Biochemist: The target is a P2X purinoceptor 7-like protein from Otophysi, possibly a single domain of it: MPTEAENVCCREIPQVRRRMDQLEMQPSCMTEHPGMDPVCFNIYSLQNASNIYKADYGPLRLRGVQKQCRFLAYRSFVSWCWGFLGRRVRVVIPACVVLKIRRQFPEEQGSYVGFRIAID

The starting design is a 67-residue minibinder: SDYLRRLAVLFANSELMFIREEAEAGAGDPRKELAEFREFLNLDRKYFSPEERERYLREARRILGLN

Structure prediction before any mutation:
């Protein structure tokens, strides 16, 4: 279905497009992919992501549950779309996905401008 | 909300599990670990009653061998 193709920025990223291509009926935006909730927002998926992070890197020292969950949601999205990249590769998450995650776990005002998420 | 409260509880429990594992391995600084856990509970205090907060801190002190 055409989605006013001029508004589908997430389809420009091959690894994200690949996940959308798995669907029989593709949404116009990655944020509507049925995998978004179980991968990024499910509380047990976030707990599992936290456990995996701690096993690899030690304690998650970010301030407060909202910031921790944003960090973990970004990591889970990257892992889902790119696979096991570790710390060597930084990727660009679509702006629509970043905004959806920030709305779920609010913080002070900031802009996403196509930056890679640095996880250190 | 209930969603964020559930996450706060799960993460507090996960922090205690991590603290216990570090203590059993003889790793880390017990006073630093307790201070960081207290800060975690303070930042998210709206999700924990004073009684819940005290229970978490008491358990952390027990695990870390602190009074």
């Amino acid at each position: 279905m055409p989605t006013e193709a001029e508004n589908v920025c997430c389809r420009e990223i091959p690894q994200v497009r690949r996940r959308m291509d798995q669907l029989e009926m593709q949404p116009s935006c990655m944020t509507e992919h049925p995998g978004m909730d179980p991968v990024c927002f499910n509380i047990y998926s976030l707990q599992n992501a936290s456990n995996i992070y701690k096993a690899d890197y030690g304690p998650l020292r970010l301030r407060g549950v909202q910031k921790q969950c944003r960090f973990l949601a970004y990591r889970s999205f990257v892992s889902w779309c790119w696979g096991f990249l570790g710390r060597r590769v930084r990727v660009v998450i679509p702006a629509c996905v970043v905004l959806k995650i920030r709305r779920q776990f609010p913080e002070e005002q900031g802009s996403y401008v196509g930056f890679r998420i640095a996880i250190d | 909300s209930d969603y964020l409260r559930r996450l706060a509880v799960l993460f507090a429990n996960s922090e205690l599990m991590f603290i216990r594992e570090e203590a059993e391995a003889g790793a880390g600084d017990p006073r630093k670990e307790l201070a960081e856990f207290r800060e975690f509970l303070n930042l998210d205090r709206k999700y924990f009653s004073p009684e819940e907060r005290e229970r978490y801190l008491r358990e952390a002190r027990r695990i870390l061998g602190l009074n």

How does it sit?

Structural biologist: All the structures and binding outcomes here come from computation, and none has been measured. The binder's first helix lays Tyr3, Leu4, Leu7 and Phe11 across a largely hydrophobic target surface that includes Ile43, Leu46, Val65, Cys69 and Phe105. Its second helix meets the target around Arg61, Arg63 and Val65. Each mutant is compared with the best design so far, which we call the reference.

Biochemist: The binder's Glu15, in the first helix, forms a salt bridge with target Lys54. Does E15Y hurt binding?

Structural biologist: No, it is predicted to help, and this mutant becomes the reference. Tyr15 only grazes target Arg61. Elsewhere, binder Ala8 gains contact with target Val65, while binder Leu10 leaves target Tyr44. The helix may settle differently, but the tyrosine's own contacts don't explain the gain.

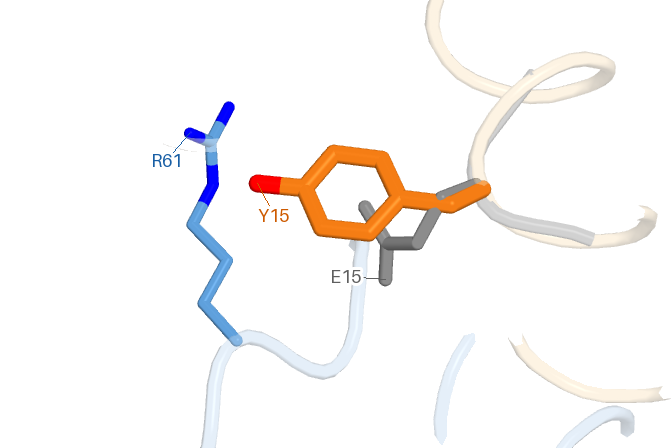
E15Y near target Arg61, with the old binder overlaid on the new pose, the old side chain gray, the new one orange and target residues blue. Only one of the repeated predictions is pictured each time, with dashes for its possible hydrogen bonds; a bond that most other predictions lack is treated as absent in the text.

Biochemist: Binder Leu7 packs against target Ile43, Leu46 and Cys69, while Arg45, in the second helix, has no steady partner. What do L7F and R45F together do to affinity?

Structural biologist: They lower predicted affinity sharply, and the model finds no reliable pose. A ring may crowd the leucine's site, though this pair alone can't assign blame.

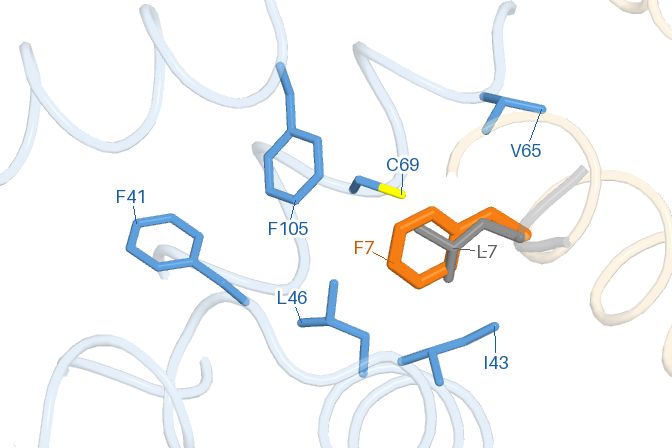
L7F among target Phe41, Ile43, Leu46, Val65, Cys69 and Phe105.

Biochemist: Asn42, in the binder's second helix, makes no lasting target contact. Would N42D be worth keeping?

Structural biologist: Not especially; predicted binding barely changes, so the reference stands. Asp42 finds no steady partner either, which probably explains why the charge is tolerated.

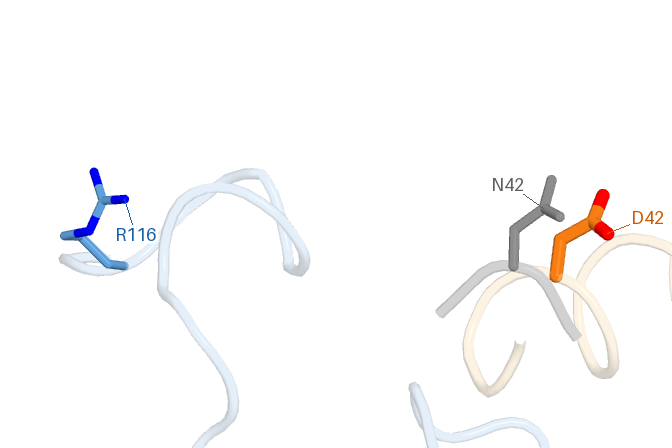
N42D with target Arg116.

Biochemist: Now L7R with D44N. Leu7 occupies that hydrophobic site, and binder Asp44 lies against target Gly64 and Val65, hydrogen-bonding to the Val65 backbone. Should this pair be avoided?

Structural biologist: Yes, computed binding drops steeply, and the pose becomes uncertain. Arginine would put a charge among nonpolar side chains, and asparagine might weaken the hydrogen bond. Either or both could be responsible.

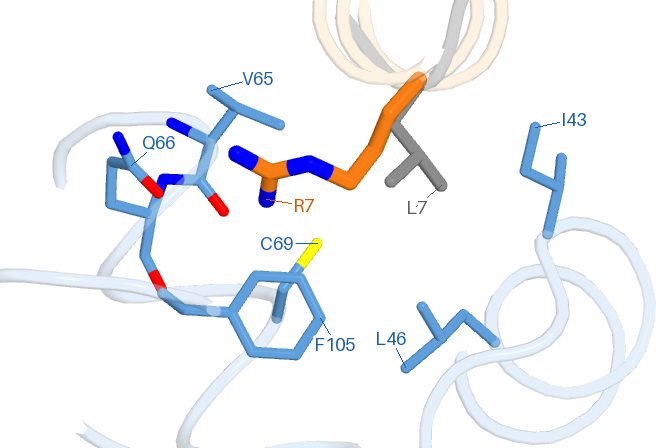
L7R overlaid on the earlier design's pose, with target Ile43, Leu46, Val65, Gln66, Cys69 and Phe105.

Biochemist: Binder Leu4 rests on target Gln66 and Phe105. Would L4N give a stronger or weaker binder?

Structural biologist: Weaker, by prediction, with no dependable placement. Polar asparagine is probably a poor substitute for leucine against an aromatic ring.

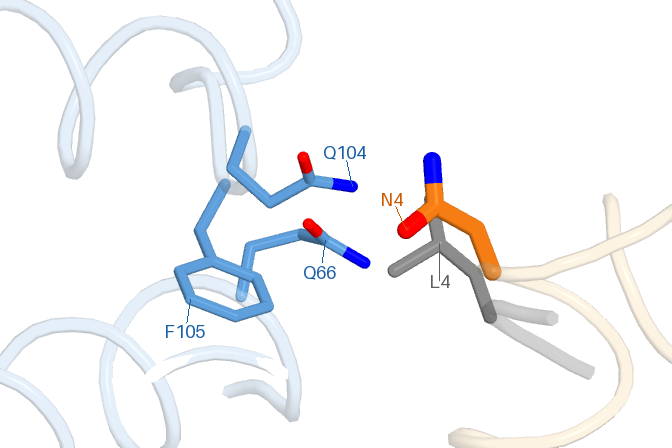
L4N with target Gln66, Gln104 and Phe105.

Biochemist: In the reference, Glu33 of the binder's second helix forms a salt bridge with target Arg61. Does E33K hurt binding?

Structural biologist: No, predicted binding is essentially unchanged, and we keep Glu33. Lys33 has no steady contact, so the bridge seems dispensable, perhaps because water competes for those charges.

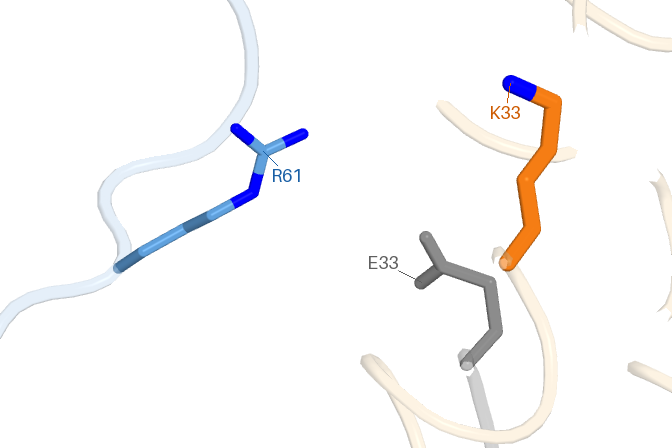
E33K with target Arg61.

Biochemist: What does E33D, a shorter acid in place of that same partner of Arg61, do to affinity?

Structural biologist: Nothing meaningful; modelled affinity holds steady, and the reference stays. Asp33 also loses the bridge, which supports the idea that it contributes little.

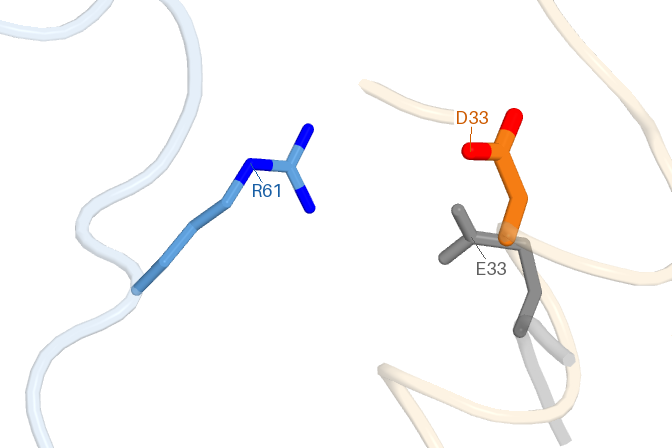
E33D with target Arg61.

Biochemist: Binder Tyr3 hydrogen-bonds to the backbone of target Phe41 and packs against Ile43 and Phe105. Would Y3K be worth adopting?

Structural biologist: No, predicted binding declines heavily, and no convincing pose emerges. Lysine lacks the broad ring and brings a charge to a hydrophobic patch, both plausible costs.

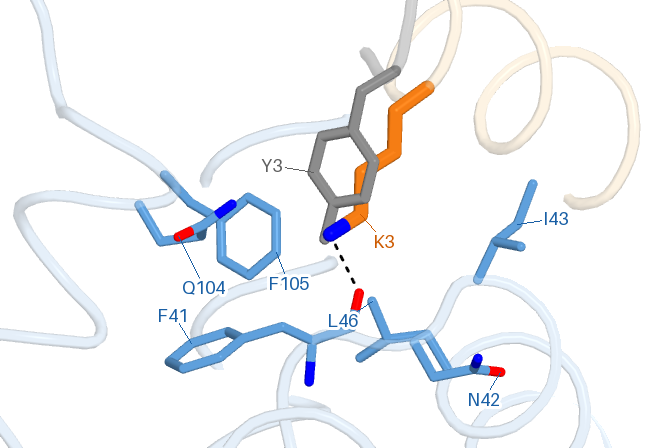
Y3K with target Phe41, Asn42, Ile43, Leu46, Gln104 and Phe105.

Biochemist: A turn along the helix, binder Arg6 also leans on target Ile43. Should R6Y be avoided?

Structural biologist: Yes, binding is expected to fall a long way, and the model can't place the binder with confidence. Arginine's flexible stem may cover Ile43 while its charge stays in water, something a rigid ring could struggle to copy.

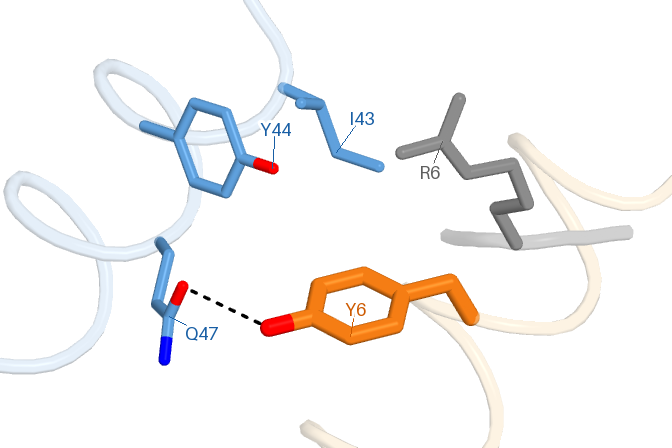
R6Y with target Ile43, Tyr44 and Gln47.

Biochemist: Binder Phe11 nestles among target Ser50, Val65, Gln68, Cys69 and Leu72, and binder Tyr47 touches Val65 from the second helix. With F11H and Y47R, is the binder stronger or weaker?

Structural biologist: Much weaker in the prediction, and without a trustworthy pose. Both changes put more polar groups around Val65, which probably spoils the packing, but their effects can't be separated.

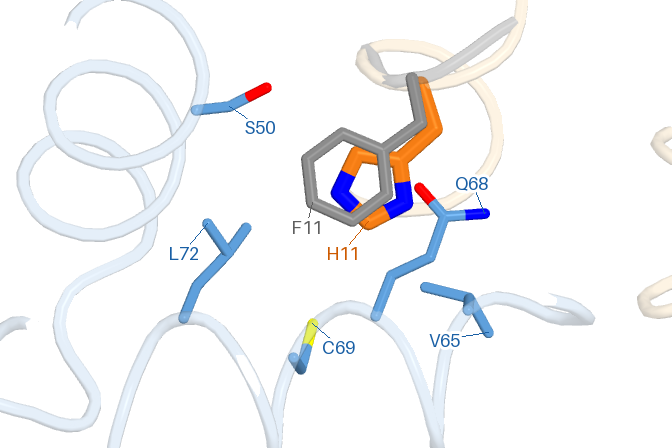
F11H overlaid on the earlier design's pose, with target Ser50, Val65, Gln68, Cys69 and Leu72.

Biochemist: Return to Leu7, against target Ile43, Leu46 and Cys69. Does L7F by itself hurt binding?

Structural biologist: Yes, it badly hurts predicted binding, again leaving the pose unresolved. So L7F suffices for a loss like the one seen when it accompanies R45F. Phenylalanine is hydrophobic too, which suggests this site selects for size and shape.

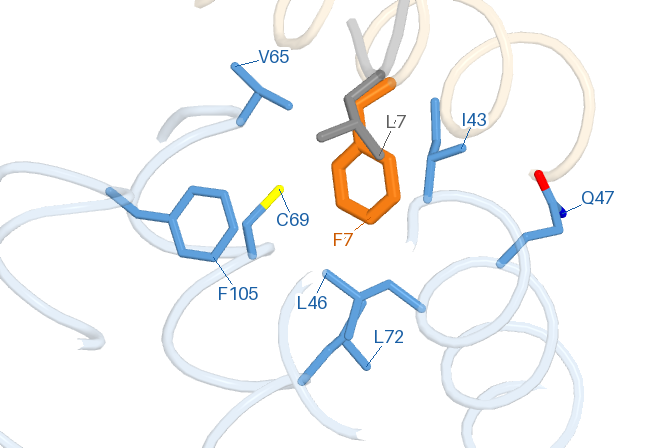
L7F among target Ile43, Leu46, Gln47, Val65, Cys69, Leu72 and Phe105.

Biochemist: Binder Tyr3 contacts target Phe41, Ile43 and Phe105, and Arg6 shares Ile43. What do Y3D and R6K together do to affinity?

Structural biologist: They lower it in the model, and no firm pose appears. Trading the ring for a small acid is the more drastic change, but I can't rule out a cost from the lysine.

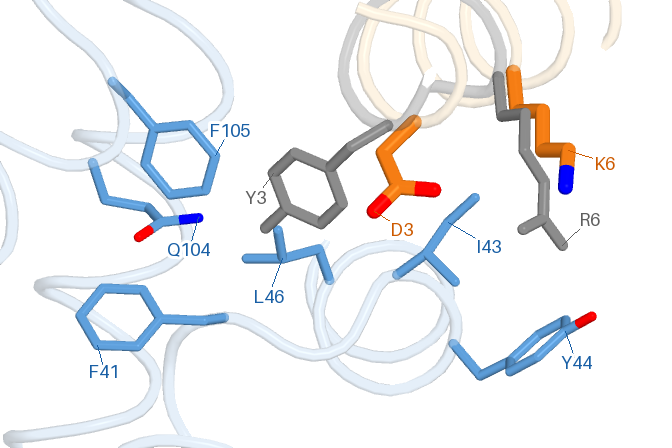
Y3D and R6K with target Phe41, Ile43, Tyr44, Leu46, Gln104 and Phe105.

Biochemist: Binder Asp44 sits against target Gly64 and Val65, with that backbone hydrogen bond. Would D44F be worth keeping?

Structural biologist: No, computed binding falls sharply, and the binder has no clear position. Phenylalanine's side chain can't supply that bond and may be too bulky so close to the target backbone.

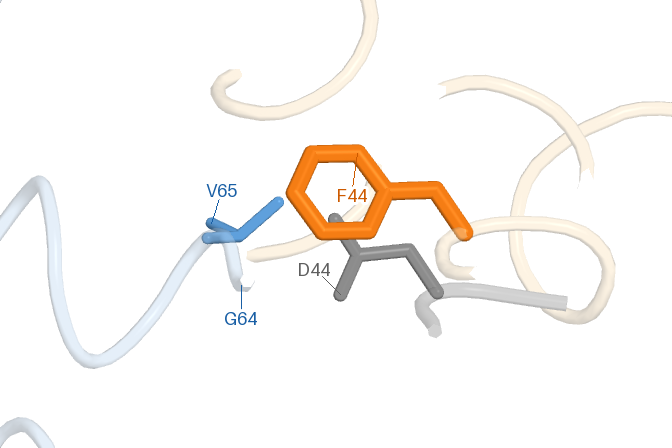
D44F with target Gly64 and Val65.

Biochemist: Y3L puts leucine where tyrosine bonds to target Phe41 and covers Ile43 and Phe105. Should it be avoided?

Structural biologist: Yes, predicted binding drops, though less than with lysine, and the pose is again uncertain. Hydrophobicity alone seems insufficient. Every replacement tried here removes both the ring and its hydroxyl, so either or both may matter.

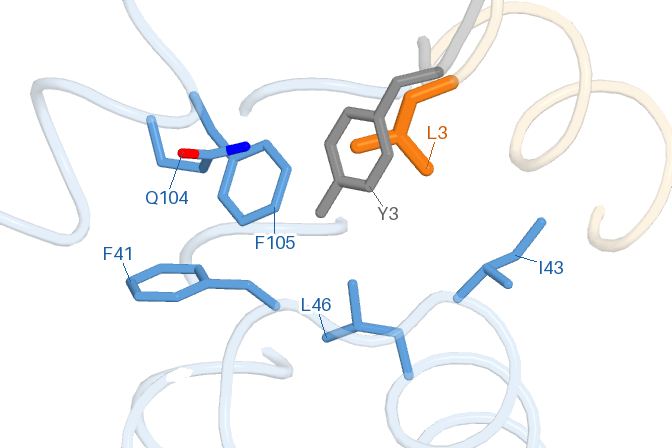
Y3L with target Phe41, Ile43, Leu46, Gln104 and Phe105.

Biochemist: Binder Ser14 hydrogen-bonds to target Gln47 in the starting design, but has no steady contact in the reference. Does S14D make a stronger or weaker binder?

Structural biologist: Stronger, as modelled, so it joins E15Y in the reference. Asp14 touches Gln47 and hydrogen-bonds to it, plausibly because the carboxylate reaches farther than serine and pairs well with an amide. Binder Glu33 loses its bridge to target Arg61 meanwhile.

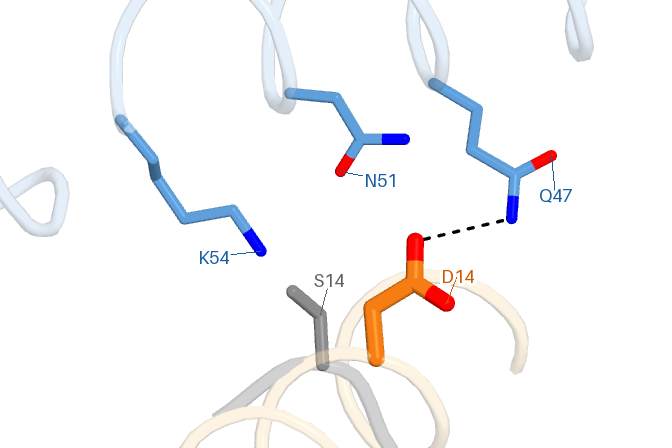
S14D with target Gln47, Asn51 and Lys54.

Biochemist: Asp2, at the start of the binder's first helix, has no steady target contact. Does D2E hurt binding?

Structural biologist: Yes, it is predicted to hurt, so Asp2 stays. Glu2 has no steady partner either. Binder Arg6 gains a hydrogen bond to target Tyr44 and the Glu33 bridge to Arg61 returns, so the contacts don't account for the loss.

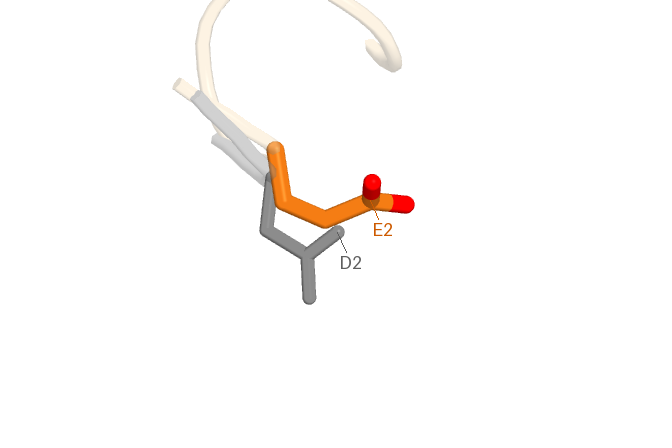
D2E, with no target residue close enough to be drawn.

Biochemist: Binder Ala27 lies in a loop with no lasting target contact, and Leu43, in the second helix, packs against target Arg63. What do A27K and L43A together do to affinity?

Structural biologist: They raise predicted affinity, and both enter the reference. Lys27 makes no steady contact, while Ala43 still touches Arg63. A smaller side chain may let the helix fit more closely, but neither change can be credited alone.

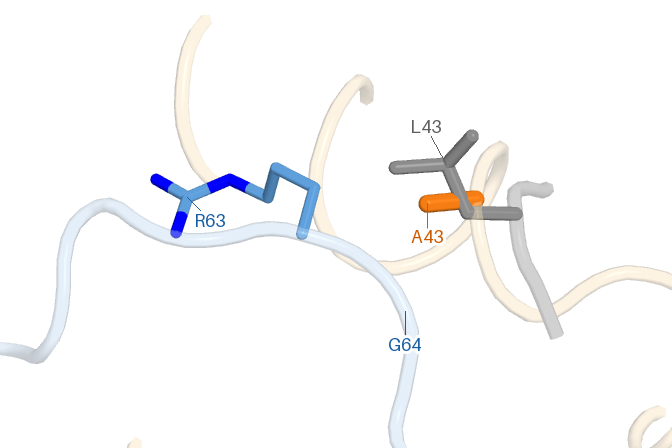
L43A with target Arg63 and Gly64.

Biochemist: Which design is best overall?

Structural biologist: That last mutant, carrying E15Y, S14D, A27K and L43A. It is predicted to bind far better than the starting design, with a confidently modelled interface: SDYLRRLAVLFANDYLMFIREEAEAGKGDPRKELAEFREFLNADRKYFSPEERERYLREARRILGLN

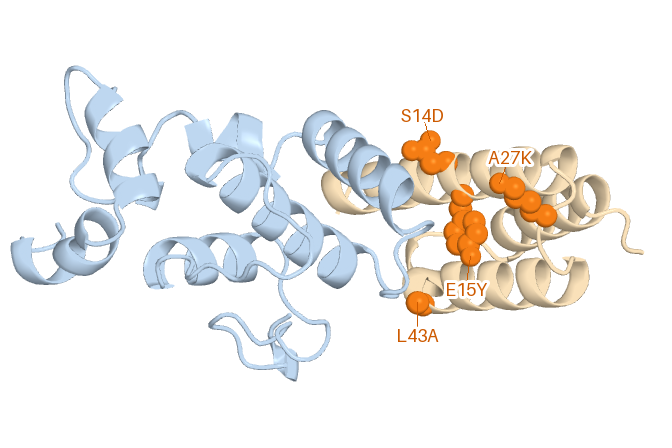
The whole final complex, with the target pale blue, the binder pale orange and side chains that differ from the start as orange spheres.

Biochemist: So what does this target want from a binder?

Structural biologist: The predictions favor a closely fitted, mostly hydrophobic first helix. They favor tyrosine at binder position 3, bonding to the target's Phe41 backbone, leucine at 4 against Phe105, arginine at 6 over Ile43, and leucine at 7 against Ile43, Leu46 and Cys69. Binder Phe11 and Tyr47 around target Val65 also look worth preserving, though they are only changed together.

For polar contacts, the predictions favor aspartate at binder position 14 for target Gln47, and at 44 for the Val65 backbone. Tyrosine at 15 is preferred to glutamate, and aspartate at 2 to glutamate, for unclear reasons. Alanine at 43 suits the model, at least alongside Lys27, and positions 33 and 42 tolerate the changes tried. The things to avoid are the aromatic swaps at 6, 7 and 44, losing the tyrosine at 3, and polar or charged replacements in the hydrophobic patch.